# Antibody variants against the nitrite reductase (NADH) small subunit

Target, nitrite reductase (NADH) small subunit: MSFEKICHINDIIPGTGVCALVNGEQVAVFRPTEAEAVLAISNTDPYFQSNVLSRGLICEHQGELWVASPLKKQRFNLSTGLCMEDAQFSVKAYRAQVVNGDVEIAA

Starting antibody Fv, numbered sequentially along each chain: VH: QVQLVQSGAEVKKPGASVKVSCKAFGYTFTDYYIHWVRQAPGQGLEWVGWIKPDSGDTNYAQKFQGRVTMTRDTSISTAYMELSRLRSDDTAVYYCARQFKSATELDIWGQGTMVTVSS VL: DIQMTQSPSSVSASVGDRVTIACRASESFNDFVNWYQQRPGKAPQLLIYAASNLHSGVPSRFSGSGSGTDFTLTINSLQPEDFATYYCQQLQPKRITFGGGTKLEIK

Folding the sequences together gives this model.
Amino acid sequence: MSFEKICHINDIIPGTGVCALVNGEQVAVFRPTEAEAVLAISNTDPYFQSNVLSRGLICEHQGELWVASPLKKQRFNLSTGLCMEDAQFSVKAYRAQVVNGDVEIAA
Amino acid sequence: QVQLVQSGAEVKKPGASVKVSCKAFGYTFTDYYIHWVRQAPGQGLEWVGWIKPDSGDTNYAQKFQGRVTMTRDTSISTAYMELSRLRSDDTAVYYCARQFKSATELDIWGQGTMVTVSS
Amino acid sequence: DIQMTQSPSSVSASVGDRVTIACRASESFNDFVNWYQQRPGKAPQLLIYAASNLHSGVPSRFSGSGSGTDFTLTINSLQPEDFATYYCQQLQPKRITFGGGTKLEIK
């Protein structure tokens, strides 16, 4: 498993996410703050099988970061992929890093 | 005392159906998935499927699709698994086990129900 | 489907020994891997959840670790009651998958 460069950190507006195709997988990549740090999960909402999670709202709950799906607001942990409302709908979490401004994902 | 209590052993002929029950005690039945897992003699654990007791939604392993039906009666906190068109390789112990909706593990298991299919 | 492969399929050991059992996923998904102990003639019992967390009442000689595709169960200082079959299990989208099991026998 190796890291693949997806974009530059400046391509991701703080507080938002973007989507990328990494080794054939739809990945949502989030930049939660101004810091050069990213978190990545599957872009696919498992309730509707739609590639929309990168467009969700980032929120904090009990010290952890989550994204609320734009469809029905189920929340997915940005570090683990756990679905807060129902663990059976959890999604894949990806290893992600920023190296010299380059956003890299391991699929 | 939190527990799952299953119905007794069954002996069936090939082509018949069997319905196994799993009654929940000591917890809120509708907060937990019920999984069914079987184990043929001397073999490992094989997932059959799950039911969400609050909605009745189910998901079955592909191997059992079309032969298994999982249901529940929330008024008596009981889940059921019915397996049809039985054959000899369906001989196994059938377990029910619970999973809290926001958890990842099967924390409480029933005692198991032996289903023997023989001619 | 992601397959879970346990190794070894069986192991012989003595009381007091340290034993490590491996569980490998065919591809990376999440770290929601759980471990169960099954004594002969009994239902499985939860030992470890989410790779490394001991279930309530489980002795501290049991430990779990791993991430990605490689997970392990370690039993320090085996006791007579630890001779049983051990299964790993991963939570996957809308399903669970078990490893093939590892039988731990008295040498």
């Amino acid at each position: 498993m190796s890291f693949e460069k997806i974009c530059h950190i400046n391509d991701i507006i703080p507080g938002t996410g973007v989507c990328a195709l990494v080794n054939g997988e739809q990945v949502a990549v989030f930049r939660p703050t101004e810091a050069e740090a990213v978190l990545a999960i599957s872009n696919t909402d498992p309730y509707f099988q739609s590639n929309v999670l990168s467009r969700g709202l980032i929120c904090e709950h009990q010290g952890e970061l989550w994204v609320a799906s734009p469809l029905k607001k189920q929340r997915f942990n940005l570090s683990t992929g756990l679905c807060m409302e129902d663990a059976q709908f959890s999604v894949k979490a990806y290893r992600a890093q920023v190296v010299n401004g380059d956003v890299e994902i391991a699929a | 005392q939190v527990q799952l209590v299953q119905s007794g052993a069954e002996v069936k002929k090939p082509g018949a159906s069997v319905k196994v029950s799993c009654k929940a005690f000591g917890y809120t039945f509708t907060d937990y998935y019920i999984h069914w897992v079987r184990q043929a003699p001397g073999q490992g654990l094989e997932w059959v499927g799950w039911i969400k007791p609050d909605s009745g939604d189910t998901n079955y392993a592909q191997k059992f699709q079309g032969r298994v039906t999982m249901t529940r009666d929330t008024s008596i906190s009981t889940a059921y698994m019915e397996l049809s068109r039985l054959r000899s390789d369906d001989t196994a112990v059938y377990y029910c086990a619970r999973q809290f909706k926001s958890a990842t593990e099967l924390d409480i298991w029933g005692q198991g129900t032996m289903v023997t299919v023989s001619s | 489907d992601i397959q879970m492969t346990q190794s070894p399929s069986s192991v012989s050991a003595s009381v007091g020994d340290r034993v490590t059992i491996a569980c490998r996923a065919s591809e990376s998904f999440n770290d929601f891997v759980n471990w169960y102990q099954q004594r002969p003639g009994k239902a499985p019992q939860l030992l470890i959840y989410a790779a490394s967390n001991l279930h309530s009442g489980v002795p501290s000689r049991f430990s779990g670790s791993g991430s990605g595709t490689d997970f392990t169960l370690t039993i320090n200082s085996l006791q007579p009651e630890d001779f049983a079959t051990y299964y790993c299990q991963q939570l996957q989208p809308k399903r669970i998958t078990f490893g093939g099991g590892t039988k731990l026998e008295i040498k």

All structures and binding outcomes here are computed rather than measured.

## 1. VH Q99R + VL N53K

Does VH Q99R + VL N53K increase binding, decrease it or leave it unchanged?

Predicted binding increases. VH R99 hydrogen-bonds to target Q88, as the glutamine did, while VL 53 makes no lasting contact before or after. Target Q88 also gains packing from VL L91 and a hydrogen bond from the VL Q92 backbone. This closer fit may explain the gain, though neither mutation is tested alone. The variant becomes the parent sequence.

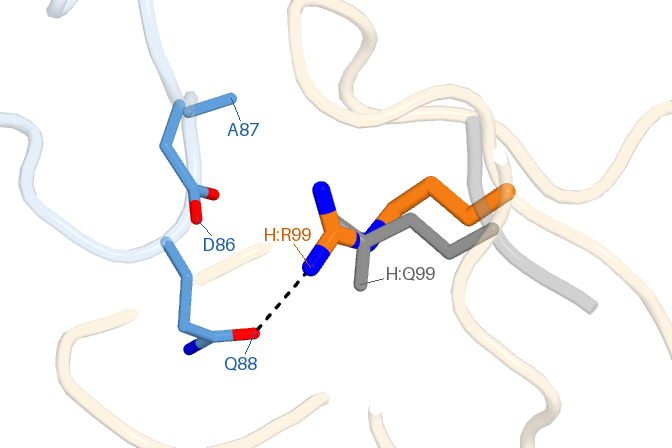
VH Q99R with target D86, A87 and Q88, showing the old side chain in gray, the new one in orange and target residues in blue. The close-ups each come from a single predicted structure, whose polar contacts are dashed; the text goes by what most predictions agree on, which may be fewer bonds.

## 2. VL K94Q

Does VL K94Q help or hurt binding?

Neither, according to the prediction. Lysine only grazes target Q88, and glutamine only grazes target Q88 and F89, so the positive charge seems to matter little here. The parent sequence stays.

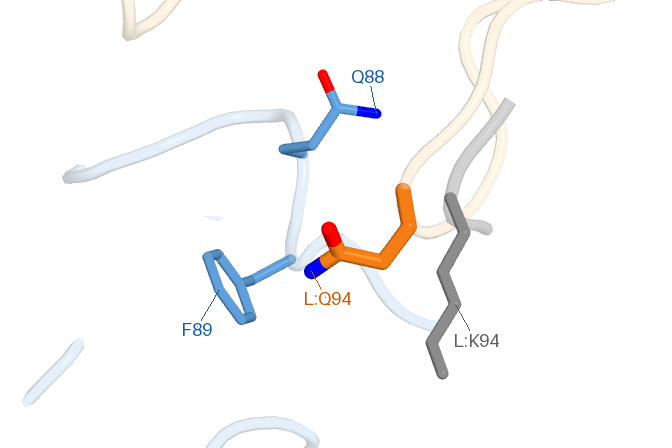
VL K94Q with target Q88 and F89.

## 3. VH Y33G

Is there any reason to worry about binding with VH Y33G?

Yes, binding is predicted to worsen. Tyrosine hydrogen-bonds to target D86 and rests against D86 and Q88, contacts that glycine cannot supply. Target Q88 gains a backbone hydrogen bond with VL K94 but loses its bonds to VH R99 and VL Q92. The mutation is dropped.

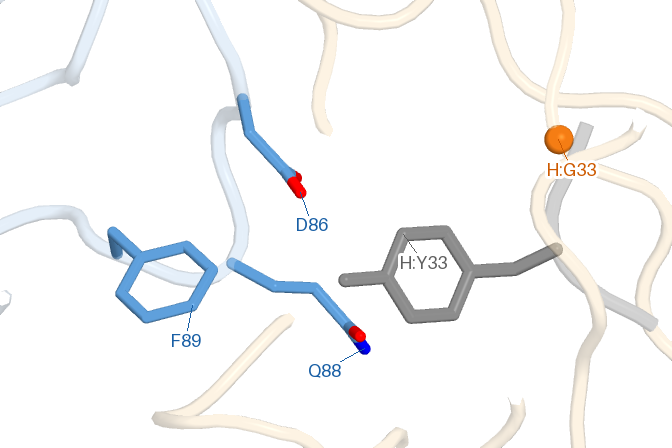
VH Y33G with target D86, Q88 and F89.

## 4. VH R99Y

Would VH R99Y strengthen the grip on the target?

No, the modelled grip weakens. Arginine hydrogen-bonds to target Q88, and a rigid ring may fit poorly in its place. That remains a guess, since the variant cannot be placed reliably on the target. VH R99 stays.

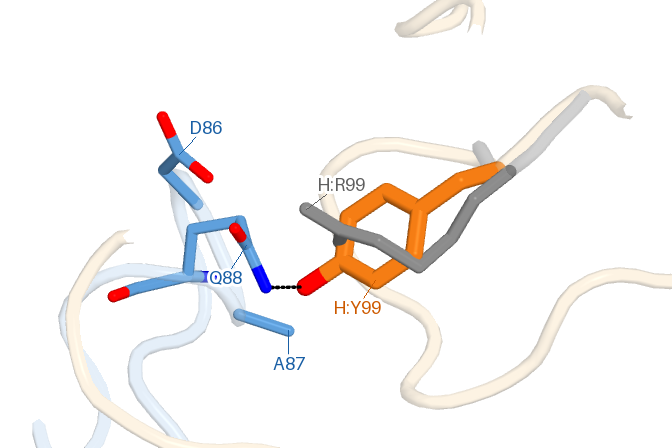
VH R99Y with target D86, A87 and Q88.

## 5. VH Y33D

Is binding higher, lower or unchanged with VH Y33D?

Computed binding is about unchanged. Aspartate gives up tyrosine's packing and its hydrogen bond to target D86, and brings a like charge close to that residue. However, it hydrogen-bonds to target Q88, which may compensate. Target Q88 also trades its bonds to VH R99 and VL Q92 for a backbone bond with VL K94. The parent sequence is kept.

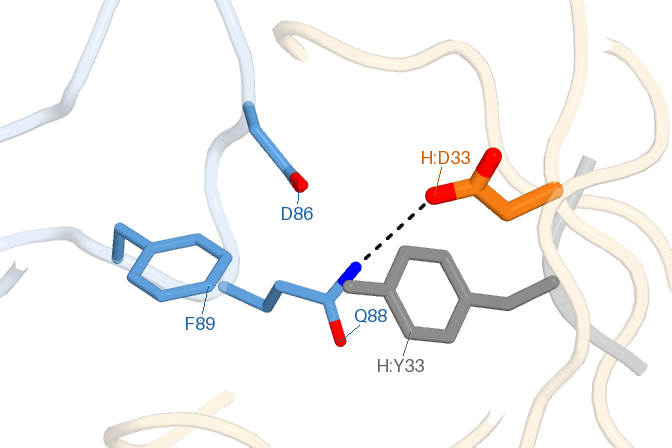
VH Y33D with target D86, Q88 and F89.

## 6. VH T104S

Does VH T104S hurt binding or help it?

It is predicted to do neither. Threonine just brushes target L82 and A87, and serine, a methyl group smaller, makes no lasting contact. There seems to be little to lose here, and the parent sequence stands.

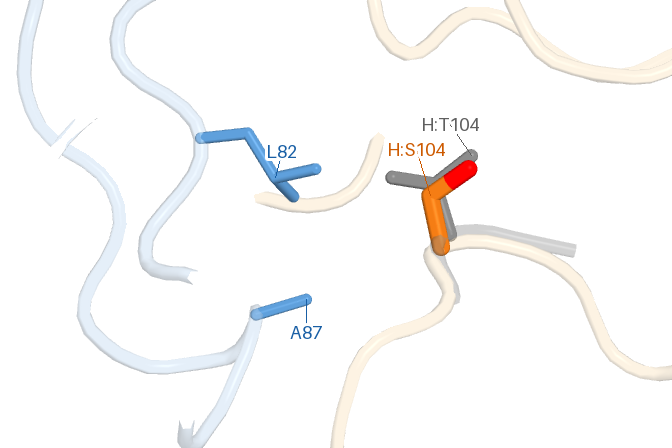
VH T104S with target L82 and A87.

## 7. VH R99M + VL S28T

Should VH R99M + VL S28T raise any concern about binding?

Yes, predicted binding is far worse. In the parent sequence, VH R99 hydrogen-bonds to target Q88 and VL S28 skims target K92. Methionine's side chain cannot donate a hydrogen bond, but with paired mutations and no trustworthy model of the complex, the cause stays open. Both are dropped.

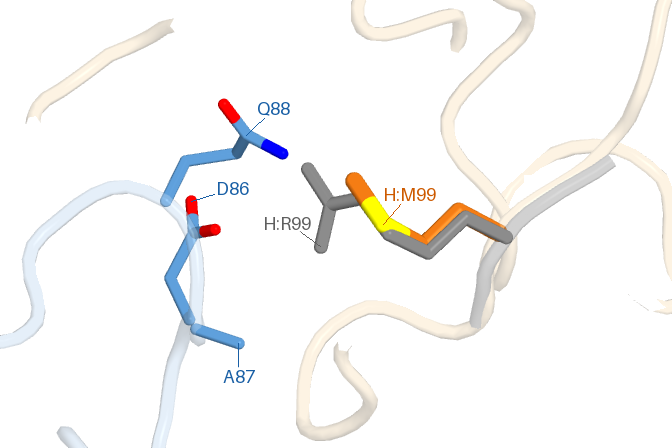
VH R99M with target D86, A87 and Q88.

## 8. VH W50L + VL S28Y

Would VH W50L + VL S28Y tighten the antibody's hold?

No, the hold is expected to weaken greatly. VH W50 lies against target Q88 and hydrogen-bonds to it, while VL S28 hardly reaches target K92. Leucine lacks tryptophan's broad ring and its NH group, which may matter, but the variant has no dependable placement to confirm this. Neither mutation is kept.

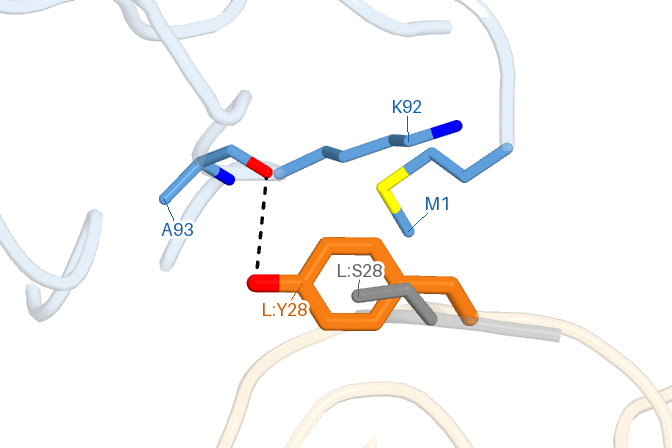
VL S28Y with target M1, K92 and A93.

## 9. VL F29Y

Does binding rise, fall or hold steady with VL F29Y?

Predicted binding rises. Phenylalanine sits against target V91 and K92. Tyrosine keeps the K92 packing, gives up that on V91 and adds a hydrogen bond to the target S90 backbone. Its hydroxyl probably explains the gain by giving an exposed backbone group a partner. This variant becomes the parent sequence.

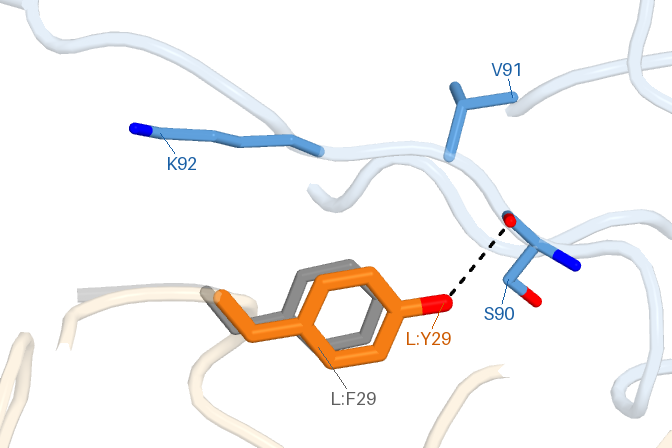
VL F29Y with target S90, V91 and K92.

## 10. VH W50K + VL S28W

Does VH W50K + VL S28W help or hurt?

It hurts predicted binding badly, despite new contacts. VH K50 keeps the packing against target Q88, hydrogen-bonds to it and forms a salt bridge with target D86. VL W28 presses on target K92, which serine only grazed. VH R99 also pairs with target D86, and VH S102 meets target M84.

Meanwhile, target Q88 loses packing from VH Y33 and hydrogen bonds from VH R99 and the VL R95 backbone. That disruption may outweigh the additions, though the mutations cannot be judged separately. The parent sequence stays.

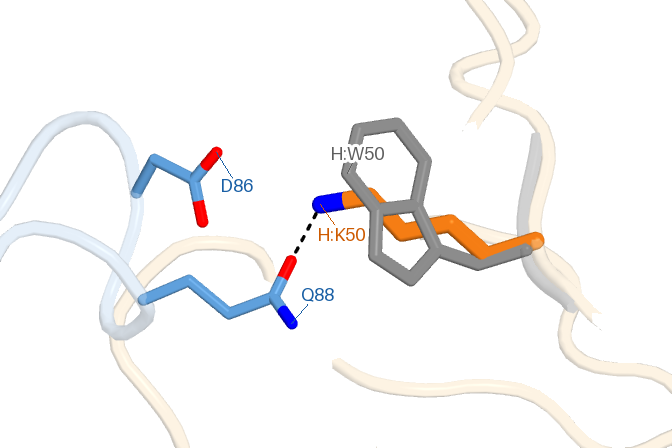
VH W50K with target D86 and Q88, with the old binder laid onto the new pose.

## 11. VH W50Y

Is VH W50Y anything to worry about?

Yes, binding is predicted to fall sharply. Tyrosine lies against target Q88, as tryptophan does, and even adds a hydrogen bond to it. Yet Q88 loses its packing with VH Y33 and its bonds to VH R99 and VL Q92. The larger ring may hold this target glutamine where its other partners can reach it. VH W50 is retained.

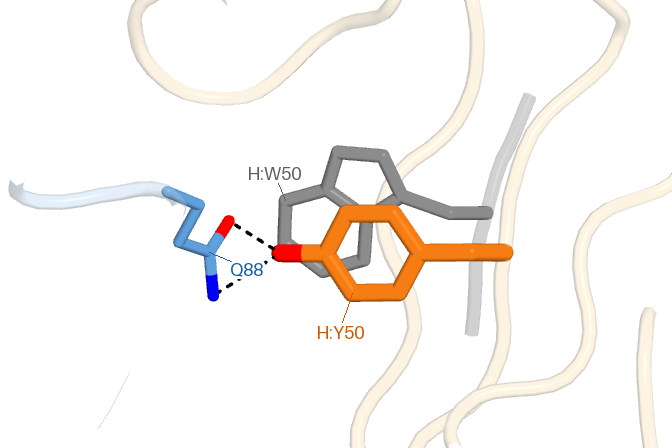
VH W50Y with target Q88.

## 12. VL Y29S + VL F32E

Would VL Y29S + VL F32E give a firmer grip?

No, the computed grip is much weaker. VL 29 exchanges its bond to the target S90 backbone and its packing on target K92 for a backbone hydrogen bond with target A93. VL F32 covers target T80 and L82, whereas glutamate scarcely reaches T80. Losing aromatic packing is a likely cause, and a charge is a poor match for leucine. The pair is dropped.

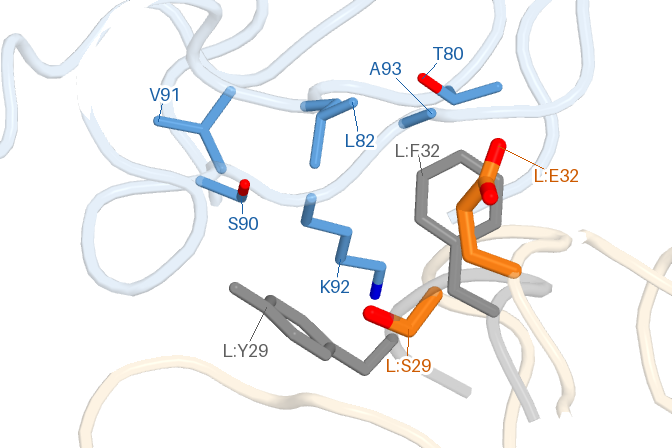
VL Y29S + VL F32E with target T80, L82, S90, V91, K92 and A93.

## 13. VH D31K + VH Y33N

Does VH D31K + VH Y33N raise binding, lower it or leave it alone?

It lowers predicted binding greatly. VH 31 has no lasting target contact in either form, and VH N33 loses all of tyrosine's contacts with target D86 and Q88. VH R99 swaps its hydrogen bond to target Q88 for a salt bridge with D86. The contacts point toward VH 33, although this variant does not isolate it. The parent sequence stands.

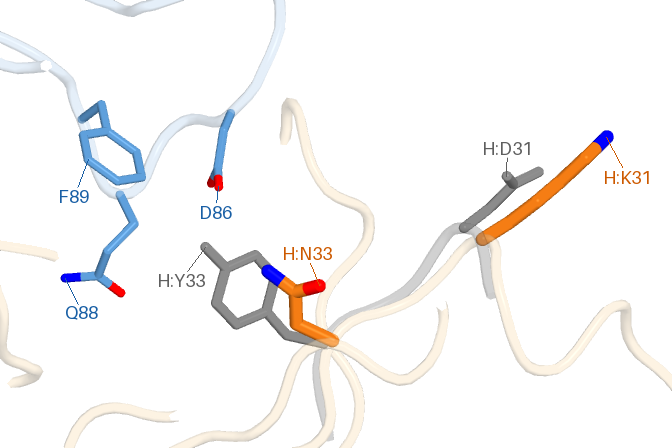
VH D31K + VH Y33N with target D86, Q88 and F89.

## 14. VH Y33F

Is VH Y33F a help or a hindrance to binding?

It is predicted to be a major hindrance. Without the hydroxyl, the hydrogen bond to target D86 disappears and the ring only brushes D86 and Q88. The salt bridge from VH K52 to target D86 goes too, as do the bonds from VH R99 and VL Q92 to target Q88. The hydroxyl may anchor the ring and its neighbours. VH Y33 stays.

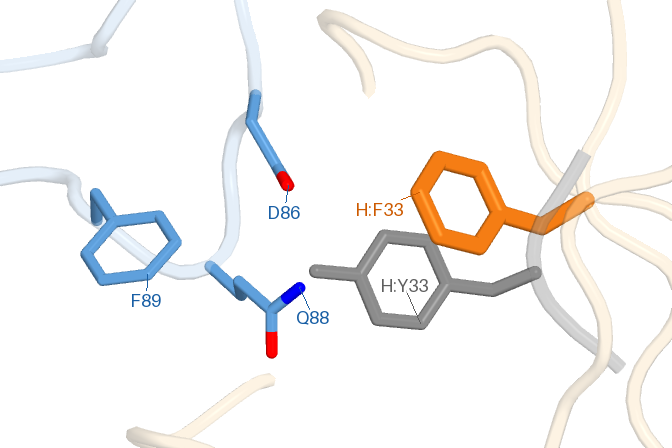
VH Y33F with target D86, Q88 and F89.

## 15. VL L91F

Is there any reason to worry about binding with VL L91F?

No, binding is predicted to improve. Like leucine, phenylalanine nestles against target A87 and Q88. VL N30 now hydrogen-bonds to the backbone of target T80 and V91 and leans on K92, while target Q88 loses its bonds to VH R99 and the backbone of VL Q92 and R95. The larger side chain may shift the fit so that the first VL binding loop sits closer. This variant becomes the parent sequence.

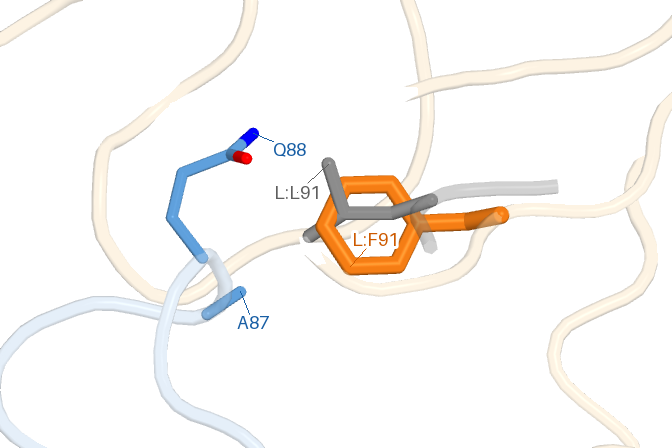
VL L91F with target A87 and Q88.

## 16. VL F32H

Would VL F32H strengthen the hold on the target?

No, the modelled hold is far weaker. Histidine keeps phenylalanine's packing against target T80 and L82, but not S90. The bonds from VL Y29 and N30 to the target backbone at S90, T80 and V91 also vanish. A smaller, more polar ring may support this antibody loop less well. VL F32 is kept.

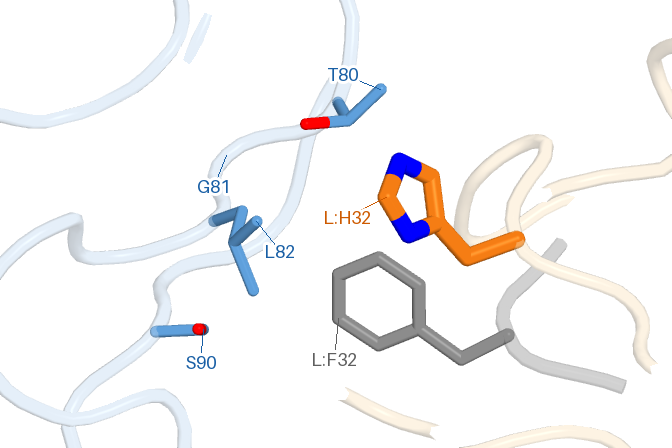
VL F32H with target T80, G81, L82 and S90.

## 17. VH W50M

Is binding increased, decreased or unchanged by VH W50M?

Predicted binding is greatly decreased. Methionine still lies against target Q88, which gains hydrogen bonds from VH K52 and N59 and packing from VL P93. Packing is lost between VH Y33 and target Q88, and between VL N30 and target A93. These mixed changes do not readily explain so large a drop. The mutation is not kept.

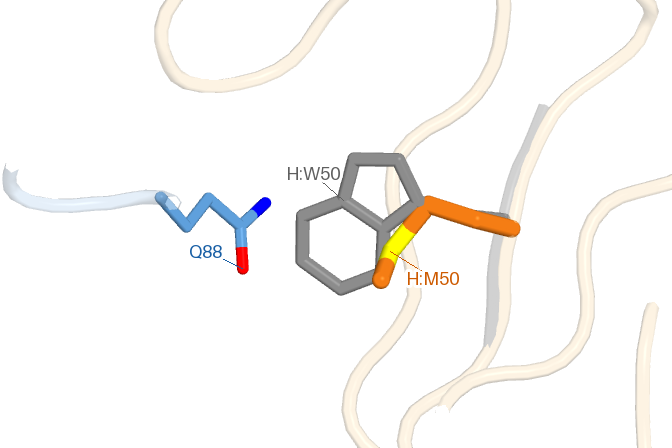
VH W50M with target Q88.

## The final design and what the predictions favor

Variant 15 is the best overall, carrying VH Q99R + VL F29Y + VL N53K + VL L91F. Its predicted binding is far better than that of the starting antibody, and its interface is modelled with moderate confidence.

Final sequence: VH: QVQLVQSGAEVKKPGASVKVSCKAFGYTFTDYYIHWVRQAPGQGLEWVGWIKPDSGDTNYAQKFQGRVTMTRDTSISTAYMELSRLRSDDTAVYYCARRFKSATELDIWGQGTMVTVSS VL: DIQMTQSPSSVSASVGDRVTIACRASESYNDFVNWYQQRPGKAPQLLIYAASKLHSGVPSRFSGSGSGTDFTLTINSLQPEDFATYYCQQFQPKRITFGGGTKLEIK

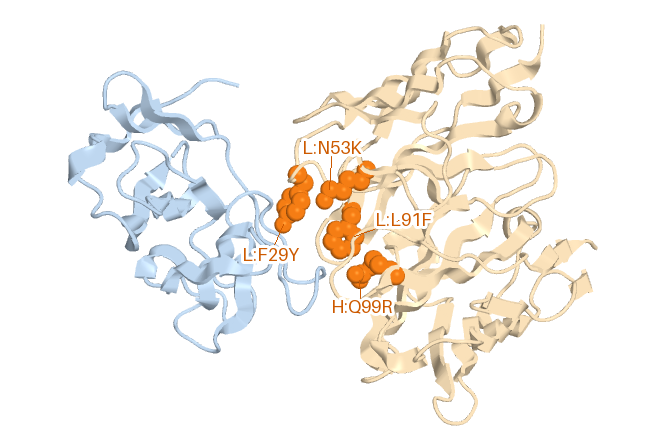
The whole final complex, with the target in pale blue, the binder in pale orange and side chains that differ from the start as orange spheres.

The predictions favor a binder that surrounds D86, A87 and Q88 in the target's loop region. Target D86 takes a hydrogen bond from VH Y33 and a salt bridge from VH K52. Target Q88 sits among VH Y33, W50 and R99 and VL F91, while the backbones of VH K101 and VL K94 bond to target A87 and Q88, respectively.

Tryptophan is preferred at VH 50, where every variant with a replacement fares far worse. Arginine does best among the residues tried at VH 99, and phenylalanine beats leucine at VL 91. VH 33 seems to need a side chain that makes a hydrogen bond to the target: tyrosine does, and aspartate does about as well in an earlier parent sequence, but variants with glycine, asparagine or phenylalanine fall behind.

Around target T80, L82 and S90 to A93, the predictions favor aromatic packing combined with hydrogen bonds to the target backbone, supplied by VL Y29, N30 and F32. Modest changes to the lightly engaged side chains at VL 94 and VH 104 make little predicted difference. The changes to avoid are a polar or charged residue at VL 32, a smaller one at VH 50 and a ring without its hydroxyl at VH 33, even when a substitution looks conservative or adds contacts of its own.